# Side-chain recognition of a Cohnella LytTR domain by a minibinder

The target was the LytTR family transcriptional regulator DNA-binding domain-containing protein from Cohnella.

Target sequence: MNQPVTRDRNNNSEVIMMDMEDVLYIQTEDGAVVFHTPEGSFYPLIPSLSMYAKHTEALGFEKLDRTNLVNMKKVKEFDLKHGLVYFEEQISSNSRSQSAIVAFMNIGKLKEMIMTWIERNTK

Starting minibinder: NKLSDEEKEEILELVKSFLRKARKLKKEFTDKKSIEAAEKLIEVGEFLKENYKEIKDEKTFNRAKKQAKNIAREAGDKKEREALLKLVDELELN

Here is the predicted structure of the unmutated complex.
């Protein structure tokens, strides 16, 4: 499903119709909802995390923290110790790749689901 | 200002009318950039129609209208661009 987004939070840039399957994760940041993609950050027209949770349910997005929605089809690695998922396999400890938070209190119940997705995505 | 349930239903009707007129204009257009602008306006309109209840305040409605204006300005032919801008101006709550 395509969503209208802009590069600029204030709507001063070109409107792009973004395919939600290309989004890595959605995050609330400083009162805004932000779509994070491999090409950077975009701002949706309607800033409602709950609306996007509903729209992306069938696309494999999951809430891993109160403030995010994570595209589980894109998750490649889980750092259980630090509560982070990554969208690239970590080749070096110095790699700076995008990550999303897994709430510490929820790791136990989410671990099996996350690892199942990672197995699917890395085969 | 927060929008009442009645105002949200007005938005739905405005968007339905907008979509009907945008589709009609697209069929009449000949300029490639004007057709592309109309197509993008239709996509935005369908998004608004599906999510009209999530438009909770005038600020969000005005963001949508500003996006529609910016898309309409991408039309390449002057007369076709003016037709799209006039259509966007009809997105007004009473």
């Amino acid at each position: 499903m395509n969503q209208p987004v802009t590069r600029d939070r204030n709507n001063n840039s070109e409107v792009i119709m973004m395919d939600m399957e290309d989004v890595l994760y959605i995050q609330t940041e400083d009162g805004a909802v932000v779509f994070h993609t491999p090409e950077g950050s975009f701002y949706p027209l309607i800033p409602s995390l709950s609306m996007y949770a509903k729209h992306t349910e069938a696309l494999g997005f999951e809430k891993l923290d109160r403030t995010n929605l994570v595209n589980m089809k894109k998750v490649k690695e889980f750092d259980l110790k630090h509560g982070l998922v990554y969208f690239e396999e970590q080749i070096s400890s110095n790699s700076r790749s995008q990550s999303a938070i897994v709430a510490f209190m929820n790791i136990g119940k989410l671990k099996e689901m996350i690892m199942t997705w990672i197995e699917r995505n890395t085969k | 200002n927060k929008l009442s349930d009645e105002e949200k239903e007005e938005i739905l009707e405005l968007v339905k009318s907008f979509l009907r007129k945008a589709r009609k204009l697209k069929k009449e257009f000949t300029d490639k950039k004007s057709i592309e602008a109309a197509e993008k306006l239709i996509e935005v309109g369908e998004f608004l129609k599906e999510n009209y209840k999530e438009i909770k305040d005038e600020k969000t409605f005005n963001r949508a209208k500003k996006q529609a204006k910016n898309i309409a300005r991408e039309a390449g032919d002057k007369k076709e661009r003016e037709a799209l801008l006039k259509l966007v101006d009809e997105l007004e709550l009473n």

All structures and binding effects were predicted from computer models of the interface; none was measured.

## 1. Binder positions 63 and 70

Owing to p.Arg63Asn/p.Asn70Gln, the predicted complex weakened. Arg63, in the binder's helix 3, had hydrogen-bonded to the backbone of target Arg9, Pro44 and Leu45. The shorter asparagine kept only a bond from its own backbone to target Asn11. Gln70 preserved its predecessor's bond to the Asn11 backbone, so lost reach at 63 was the likelier cause. The starting design remained the current lead.

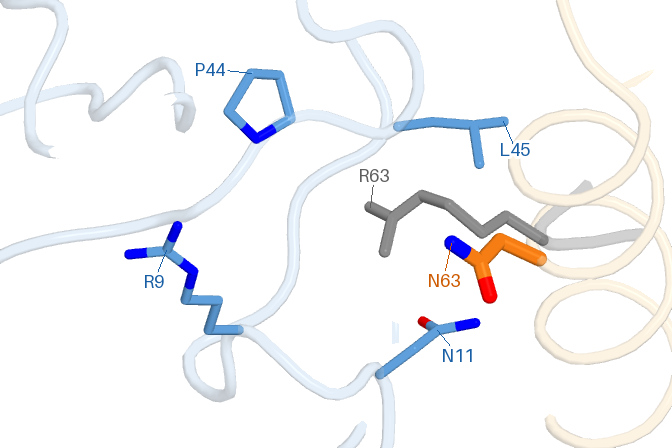
Binder p.Arg63Asn beside target Arg9, Asn11, Pro44 and Leu45, with the old side chain gray, the new one orange and target residues blue. Only one of the repeated predictions is pictured each time, with dashes for its possible hydrogen bonds; only those that persist from model to model count as bonds in the text.

## 2. Binder positions 51 and 67

The p.Asn51His/p.Gln67Glu candidate, built from the current lead, was predicted to be a much weaker binder. Asn51 in helix 2 had touched target Met51 and hydrogen-bonded to His55, while Gln67 in helix 3 had bonded to target Asn11 and lain against Val15 and Leu45. A charge beside those hydrophobic residues may have been costly, but the candidate could not be placed reliably.

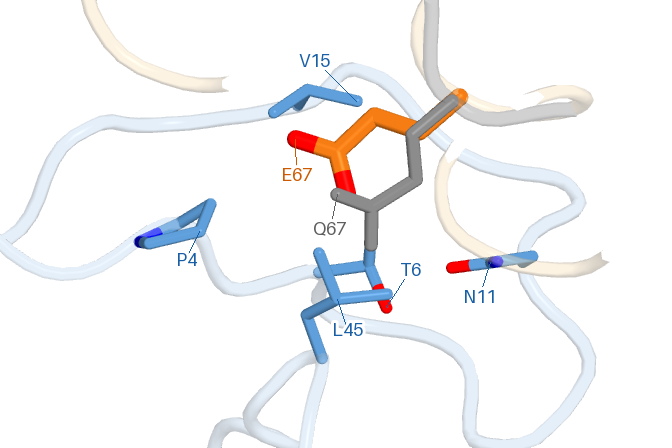
Binder p.Gln67Glu, overlaid on the earlier design's pose, near target Pro4, Asn11, Val15 and Leu45.

## 3. Binder positions 43 and 66

Predicted binding after p.Glu43Tyr/p.Lys66Arg was far worse than that of the current lead. In helix 2, Tyr43 kept glutamate's contact with target Met17, added Pro4 and bonded to the Asn2 backbone. In helix 3, Arg66 only grazed target Asn11, whereas lysine had hydrogen-bonded to the Asn10 backbone and Asn12. Binder Lys40, Glu54 and Arg63 also lost contacts, suggesting that the bulkier pair disturbed the wider fit.

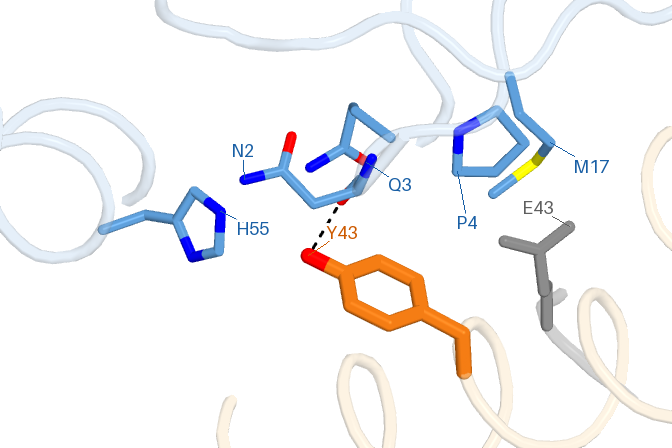
Binder p.Glu43Tyr with target Asn2, Pro4 and Met17.

## 4. Binder positions 43 and 50

For p.Glu43Asn/p.Glu50Lys, the prediction was no real difference, and the current lead was kept. Asn43 still rested on target Met17 but lacked the hydrogen bond to Asn2. Glu50, also in helix 2, had merely brushed target Met1, and lysine found no lasting partner. Neither lost contact appeared essential.

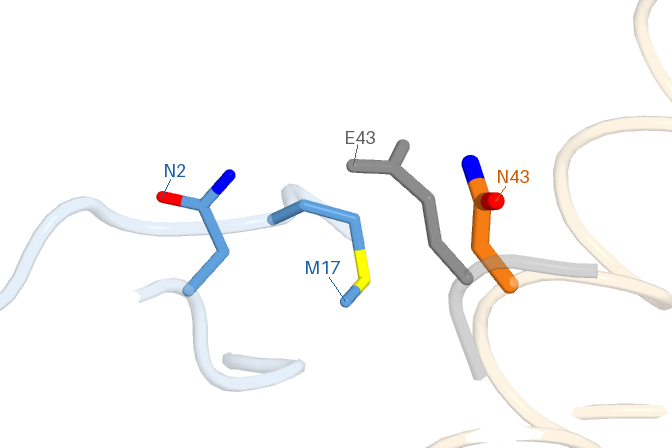
Binder p.Glu43Asn with target Asn2 and Met17.

## 5. Binder positions 40 and 74

With p.Lys40Pro/p.Glu74Leu, the modelled complex weakened sharply. Lys40 in helix 2 had formed a salt bridge with target Glu14 and a hydrogen bond to the Val15 backbone. Proline can do neither and tends to distort helices. Replacing Glu74 in helix 3 removed a like charge near Glu14, but the candidate's position was too uncertain to reveal any benefit.

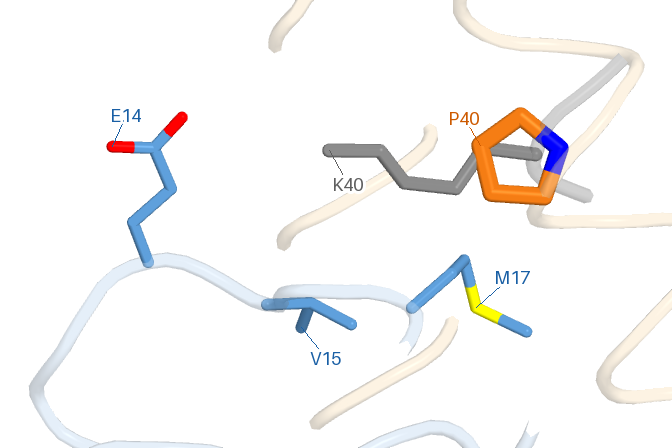
Binder p.Lys40Pro with target Glu14, Val15 and Met17.

## 6. Binder positions 63 and 74

Made from the current lead, the p.Arg63Leu/p.Glu74Phe candidate was by far the weaker binder in the prediction. No dependable arrangement emerged. Leucine could not supply arginine's side-chain hydrogen bonds to the target backbone, a plausible cost, although the bulky Phe74 may also have contributed.

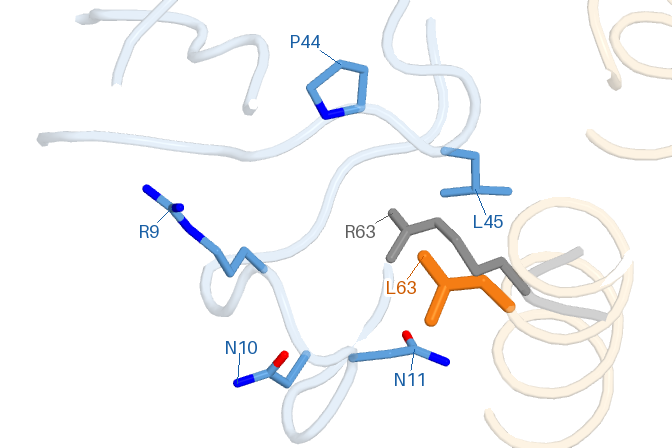
Binder p.Arg63Leu with target Arg9, Asn11, Pro44 and Leu45.

## 7. Binder positions 66 and 78

After p.Lys66Arg/p.Lys78Pro, computed binding fell far below that of the current lead. Arg66 kept the bond to the target's Asn10 backbone but lost Asn11 and Asn12, so equal charge did not preserve lysine's fit. Binder Leu48 and Arg63 gained packing on target Leu45. Position 78 in helix 4 had no stable target contact before or after, though proline there may have strained the fold.

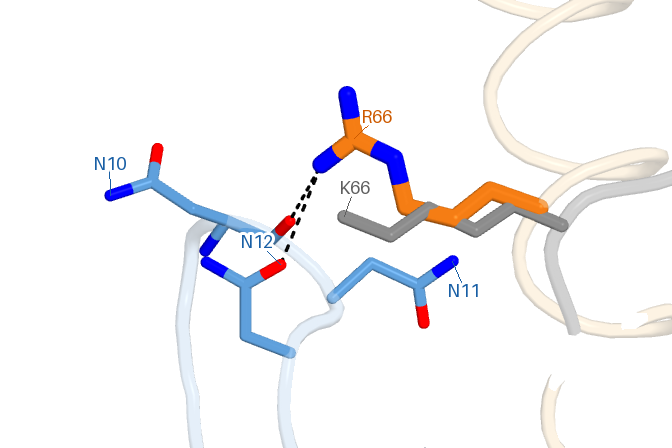
Binder p.Lys66Arg with target Asn10, Asn11 and Asn12.

## 8. Binder positions 40 and 47

For p.Lys40Leu/p.Phe47Met, the predicted verdict was much worse. Phe47 in helix 2 had nestled among target Gln3, Pro4, Leu45, Ile46 and Met51. Flexible methionine may have been a poor substitute for that broad ring, and Leu40 could not reproduce lysine's polar bonds. The model left the candidate's placement unresolved.

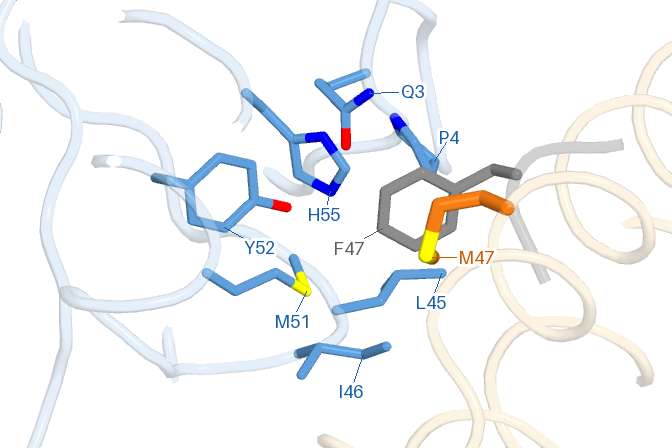
Binder p.Phe47Met among target Gln3, Pro4, Leu45, Ile46 and Met51.

## 9. Binder positions 43 and 54

Owing to p.Glu43Asp/p.Glu54Ile, the predicted complex weakened greatly. Glu54 in helix 2 had lain against target Ile46 and Met51 while hydrogen-bonding to Ser48, a double role unavailable to isoleucine. Asp43 brought its charge closer to the binder's backbone. With no trustworthy model of the complex, the loss could not be assigned to either mutation.

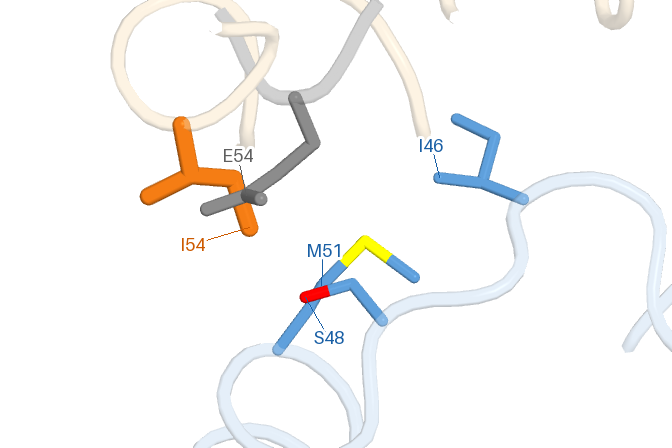
Binder p.Glu54Ile with target Ile46, Ser48 and Met51.

## 10. Binder positions 54 and 67

The p.Glu54Asp/p.Gln67Met candidate was expected to bind more weakly than the current lead from which it came. The shorter Asp54 retained target Met51 but lost Ile46 and Ser48. Met67 gave up glutamine's hold on target Asn11 and spread across Pro4, Val5, Thr6, Val15 and Leu45. Binder Leu48 and Arg63 also gained contacts, but the additions apparently did not offset the losses.

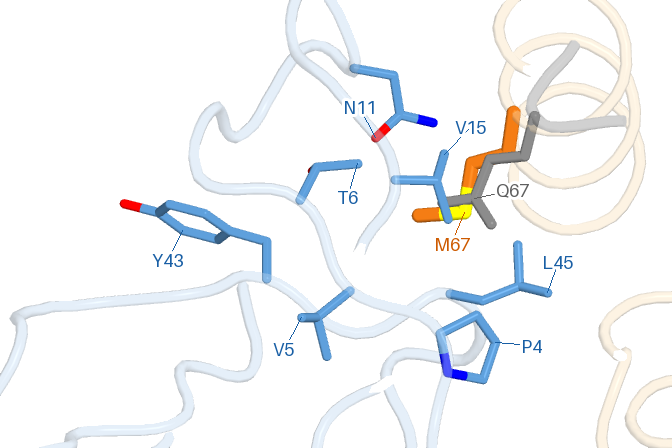
Binder p.Gln67Met with target Pro4, Val5, Thr6, Asn11, Val15 and Leu45.

## 11. Binder positions 40 and 47

Modelled binding after p.Lys40Val/p.Phe47Ile was far poorer than that of the current lead. Val40 traded lysine's polar bonds for contact with target Met17. Ile47 reached only target Pro4 and Leu45, leaving Gln3, Ile46 and Met51. Binder Val44 and Leu48 picked up nearby packing, but small aliphatic groups seemed unable to replace the ring and the lysine together.

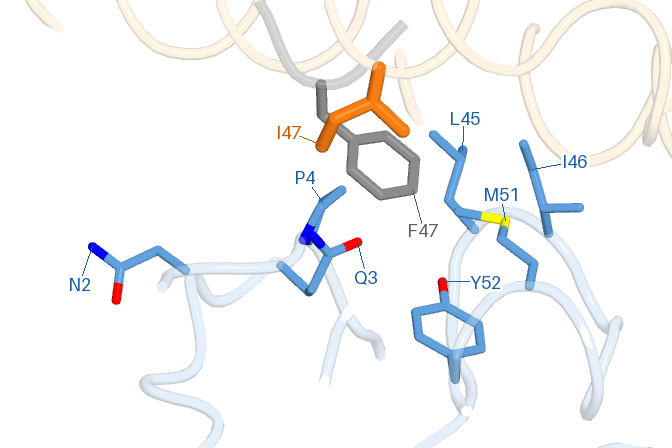
Binder p.Phe47Ile with target Gln3, Pro4, Leu45, Ile46 and Met51.

## 12. Binder positions 47 and 51

The prediction for p.Phe47His/p.Asn51Leu was much worse binding. Histidine put a smaller, more polar ring at a largely hydrophobic site, and Leu51 could not hydrogen-bond to target His55. The first change seemed the likelier liability, but no reliable binding geometry was found to support that inference.

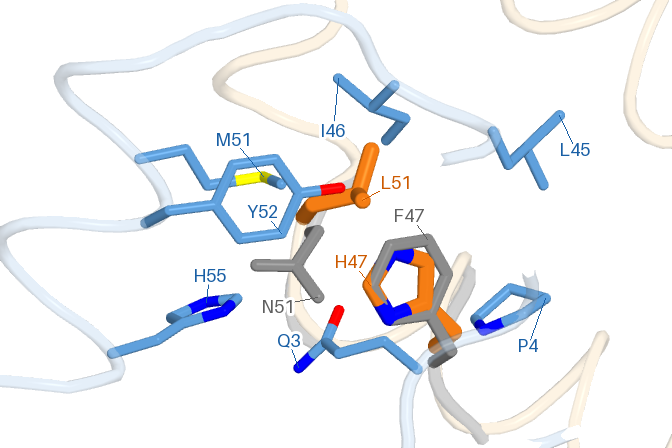
Binder p.Phe47His/p.Asn51Leu, overlaid on the earlier design's pose, with target Pro4, Leu45, Ile46, Met51 and His55.

## 13. Binder positions 51 and 63

With p.Asn51Thr/p.Arg63Thr, the computed complex became far weaker. Thr51 only skimmed target Ile46, Met51 and His55. Thr63 touched target Asn11 and Leu45 but made none of arginine's hydrogen bonds, and binder Glu54 lost its bond to target Ser48. The result again suggested that position 63 needed a long hydrogen-bond donor.

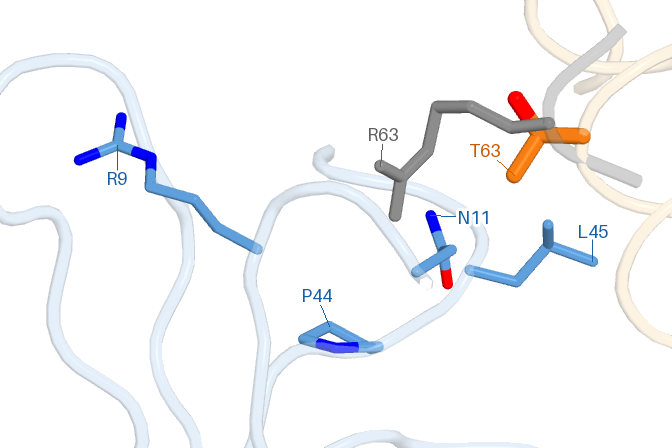
Binder p.Arg63Thr with target Arg9, Asn11, Pro44 and Leu45.

## 14. Binder positions 40 and 67

Built from the current lead, the p.Lys40Ile/p.Gln67Thr candidate was the weaker predicted binder. Thr67 preserved the hydrogen bond to target Asn11 and the packing on Val15 and Leu45. Ile40 made no persistent contact, pointing to the missing lysine as the likelier cost. Target Ile46 also exchanged binder Glu54 for Ile55 as a partner.

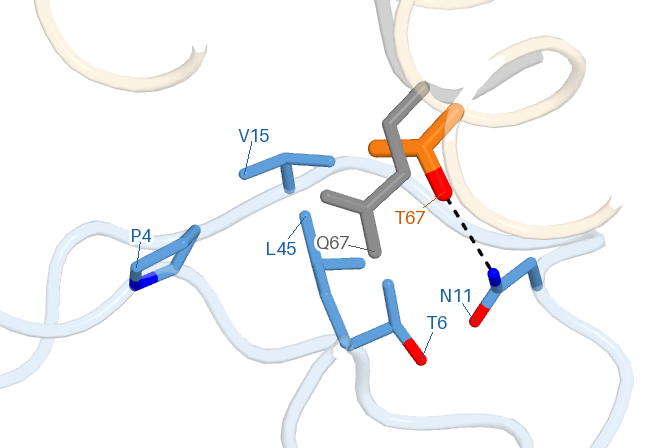
Binder p.Gln67Thr with target Asn11, Val15 and Leu45.

## 15. Binder positions 60 and 67

Predicted binding after p.Thr60Leu/p.Gln67Met was better than that of the current lead. Thr60 in helix 3 had scarcely reached target Leu45 and Ile46, whereas leucine settled against Leu45 and Pro47. Met67 lost glutamine's hydrogen bond but added target Pro4 and Val5 to its packing, and binder Arg63 gained contacts with target Asn10 and Asn11.

Greater hydrophobic burial probably outweighed the loss of binder Lys40's salt bridge, Phe47's contact with target Leu45 and Glu54's bond to target Ser48. Met67 had also appeared in the weaker candidate 10, so its companion mutation evidently mattered. Both mutations were carried forward as the current lead.

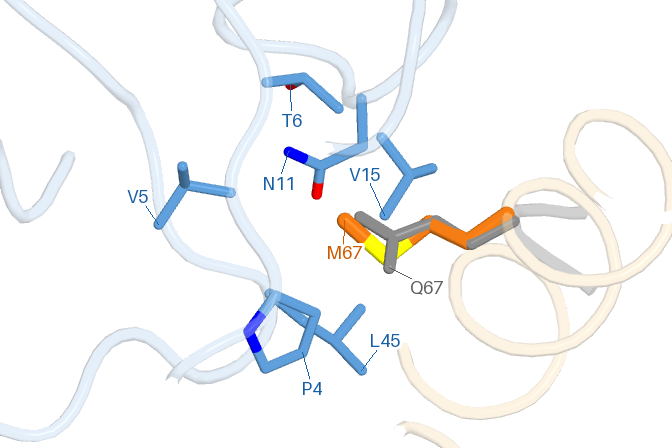
Binder p.Gln67Met with target Pro4, Val5, Asn11, Val15 and Leu45.

## 16. Binder positions 51 and 70

For p.Asn51Phe/p.Asn70Ile, the predicted verdict was better. Phe51 surrendered the hydrogen bond to target His55 but laid its ring against Met1, Met51 and His55. Asn70 by then only brushed the target's Asn11–Ser13 loop, whereas isoleucine packed against Asn12 and Ser13. Binder Leu60 also gained target Ile46. Broader packing plausibly explained the gain, though neither mutation was tested alone. Both joined the current lead.

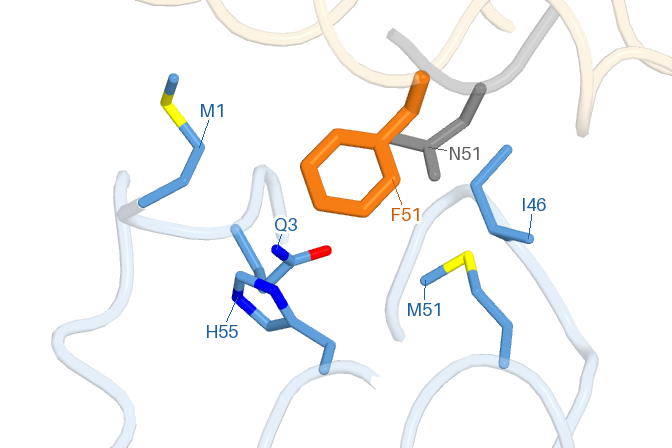
Binder p.Asn51Phe with target Met1, Met51 and His55.

## 17. Binder positions 40 and 60

Owing to p.Lys40Gly/p.Leu60Gln, the modelled complex weakened markedly, and neither mutation was kept. Glycine lost the remaining bond to the target's Val15 backbone and may have loosened helix 2. Gln60 bonded to the backbone of target Leu45 but forfeited packing on Leu45, Ile46 and Pro47, probably a poor exchange on so nonpolar a patch.

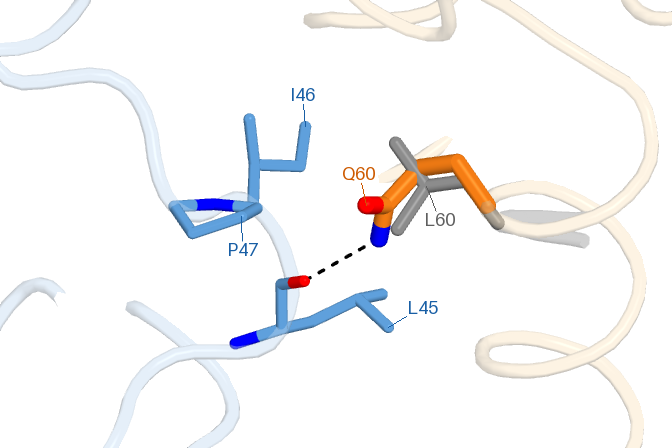
Binder p.Leu60Gln with target Leu45, Ile46 and Pro47.

## What the target favored

The best design was candidate 16, carrying p.Asn51Phe/p.Thr60Leu/p.Gln67Met/p.Asn70Ile. It was predicted to bind far better than the start, with a confidently modelled interface.

Final minibinder: NKLSDEEKEEILELVKSFLRKARKLKKEFTDKKSIEAAEKLIEVGEFLKEFYKEIKDEKLFNRAKKMAKIIAREAGDKKEREALLKLVDELELN

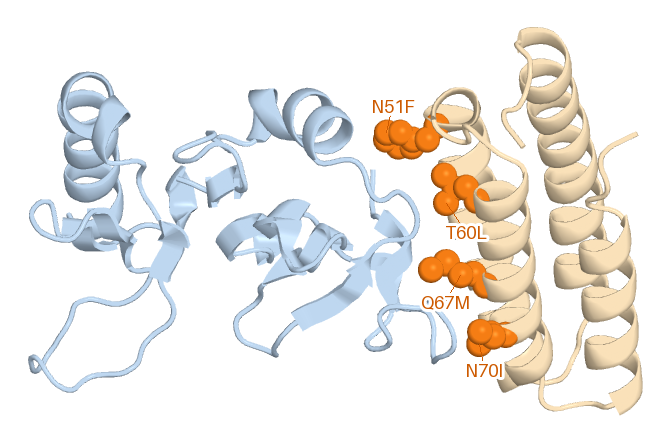
The final complex, with the target pale blue, the binder pale orange and side chains that differ from the start as orange spheres.

The predictions favored broad hydrophobic packing from binder helices 2 and 3. Phe47 covered target Gln3, Pro4 and Ile46, and Phe51 covered Met1, Met51 and His55. Leucine suited position 60 against the target's Leu45–Pro47 loop, methionine suited 67 between Pro4, Val15 and Leu45, and isoleucine suited 70 beside Asn12 and Ser13. Because mutations came in pairs, these individual preferences remained inferences.

The models also favored long polar side chains: binder Lys40 for the target's Val15 backbone, Arg63 and Lys66 for its Arg9–Asn12 loop, and Glu54 lying along Ile46 and Met51. Every candidate that replaced one of these, or Phe47, fared worse. Asn43 with Lys50 was tolerated, and removing the like charge at 74 showed no benefit in the pairs tried. On the predictions, the changes to avoid were shortening the polar anchors, swapping Lys66 for arginine, replacing the ring at 47, putting glutamine at 60 or a charge at 67, and introducing proline or glycine into helices.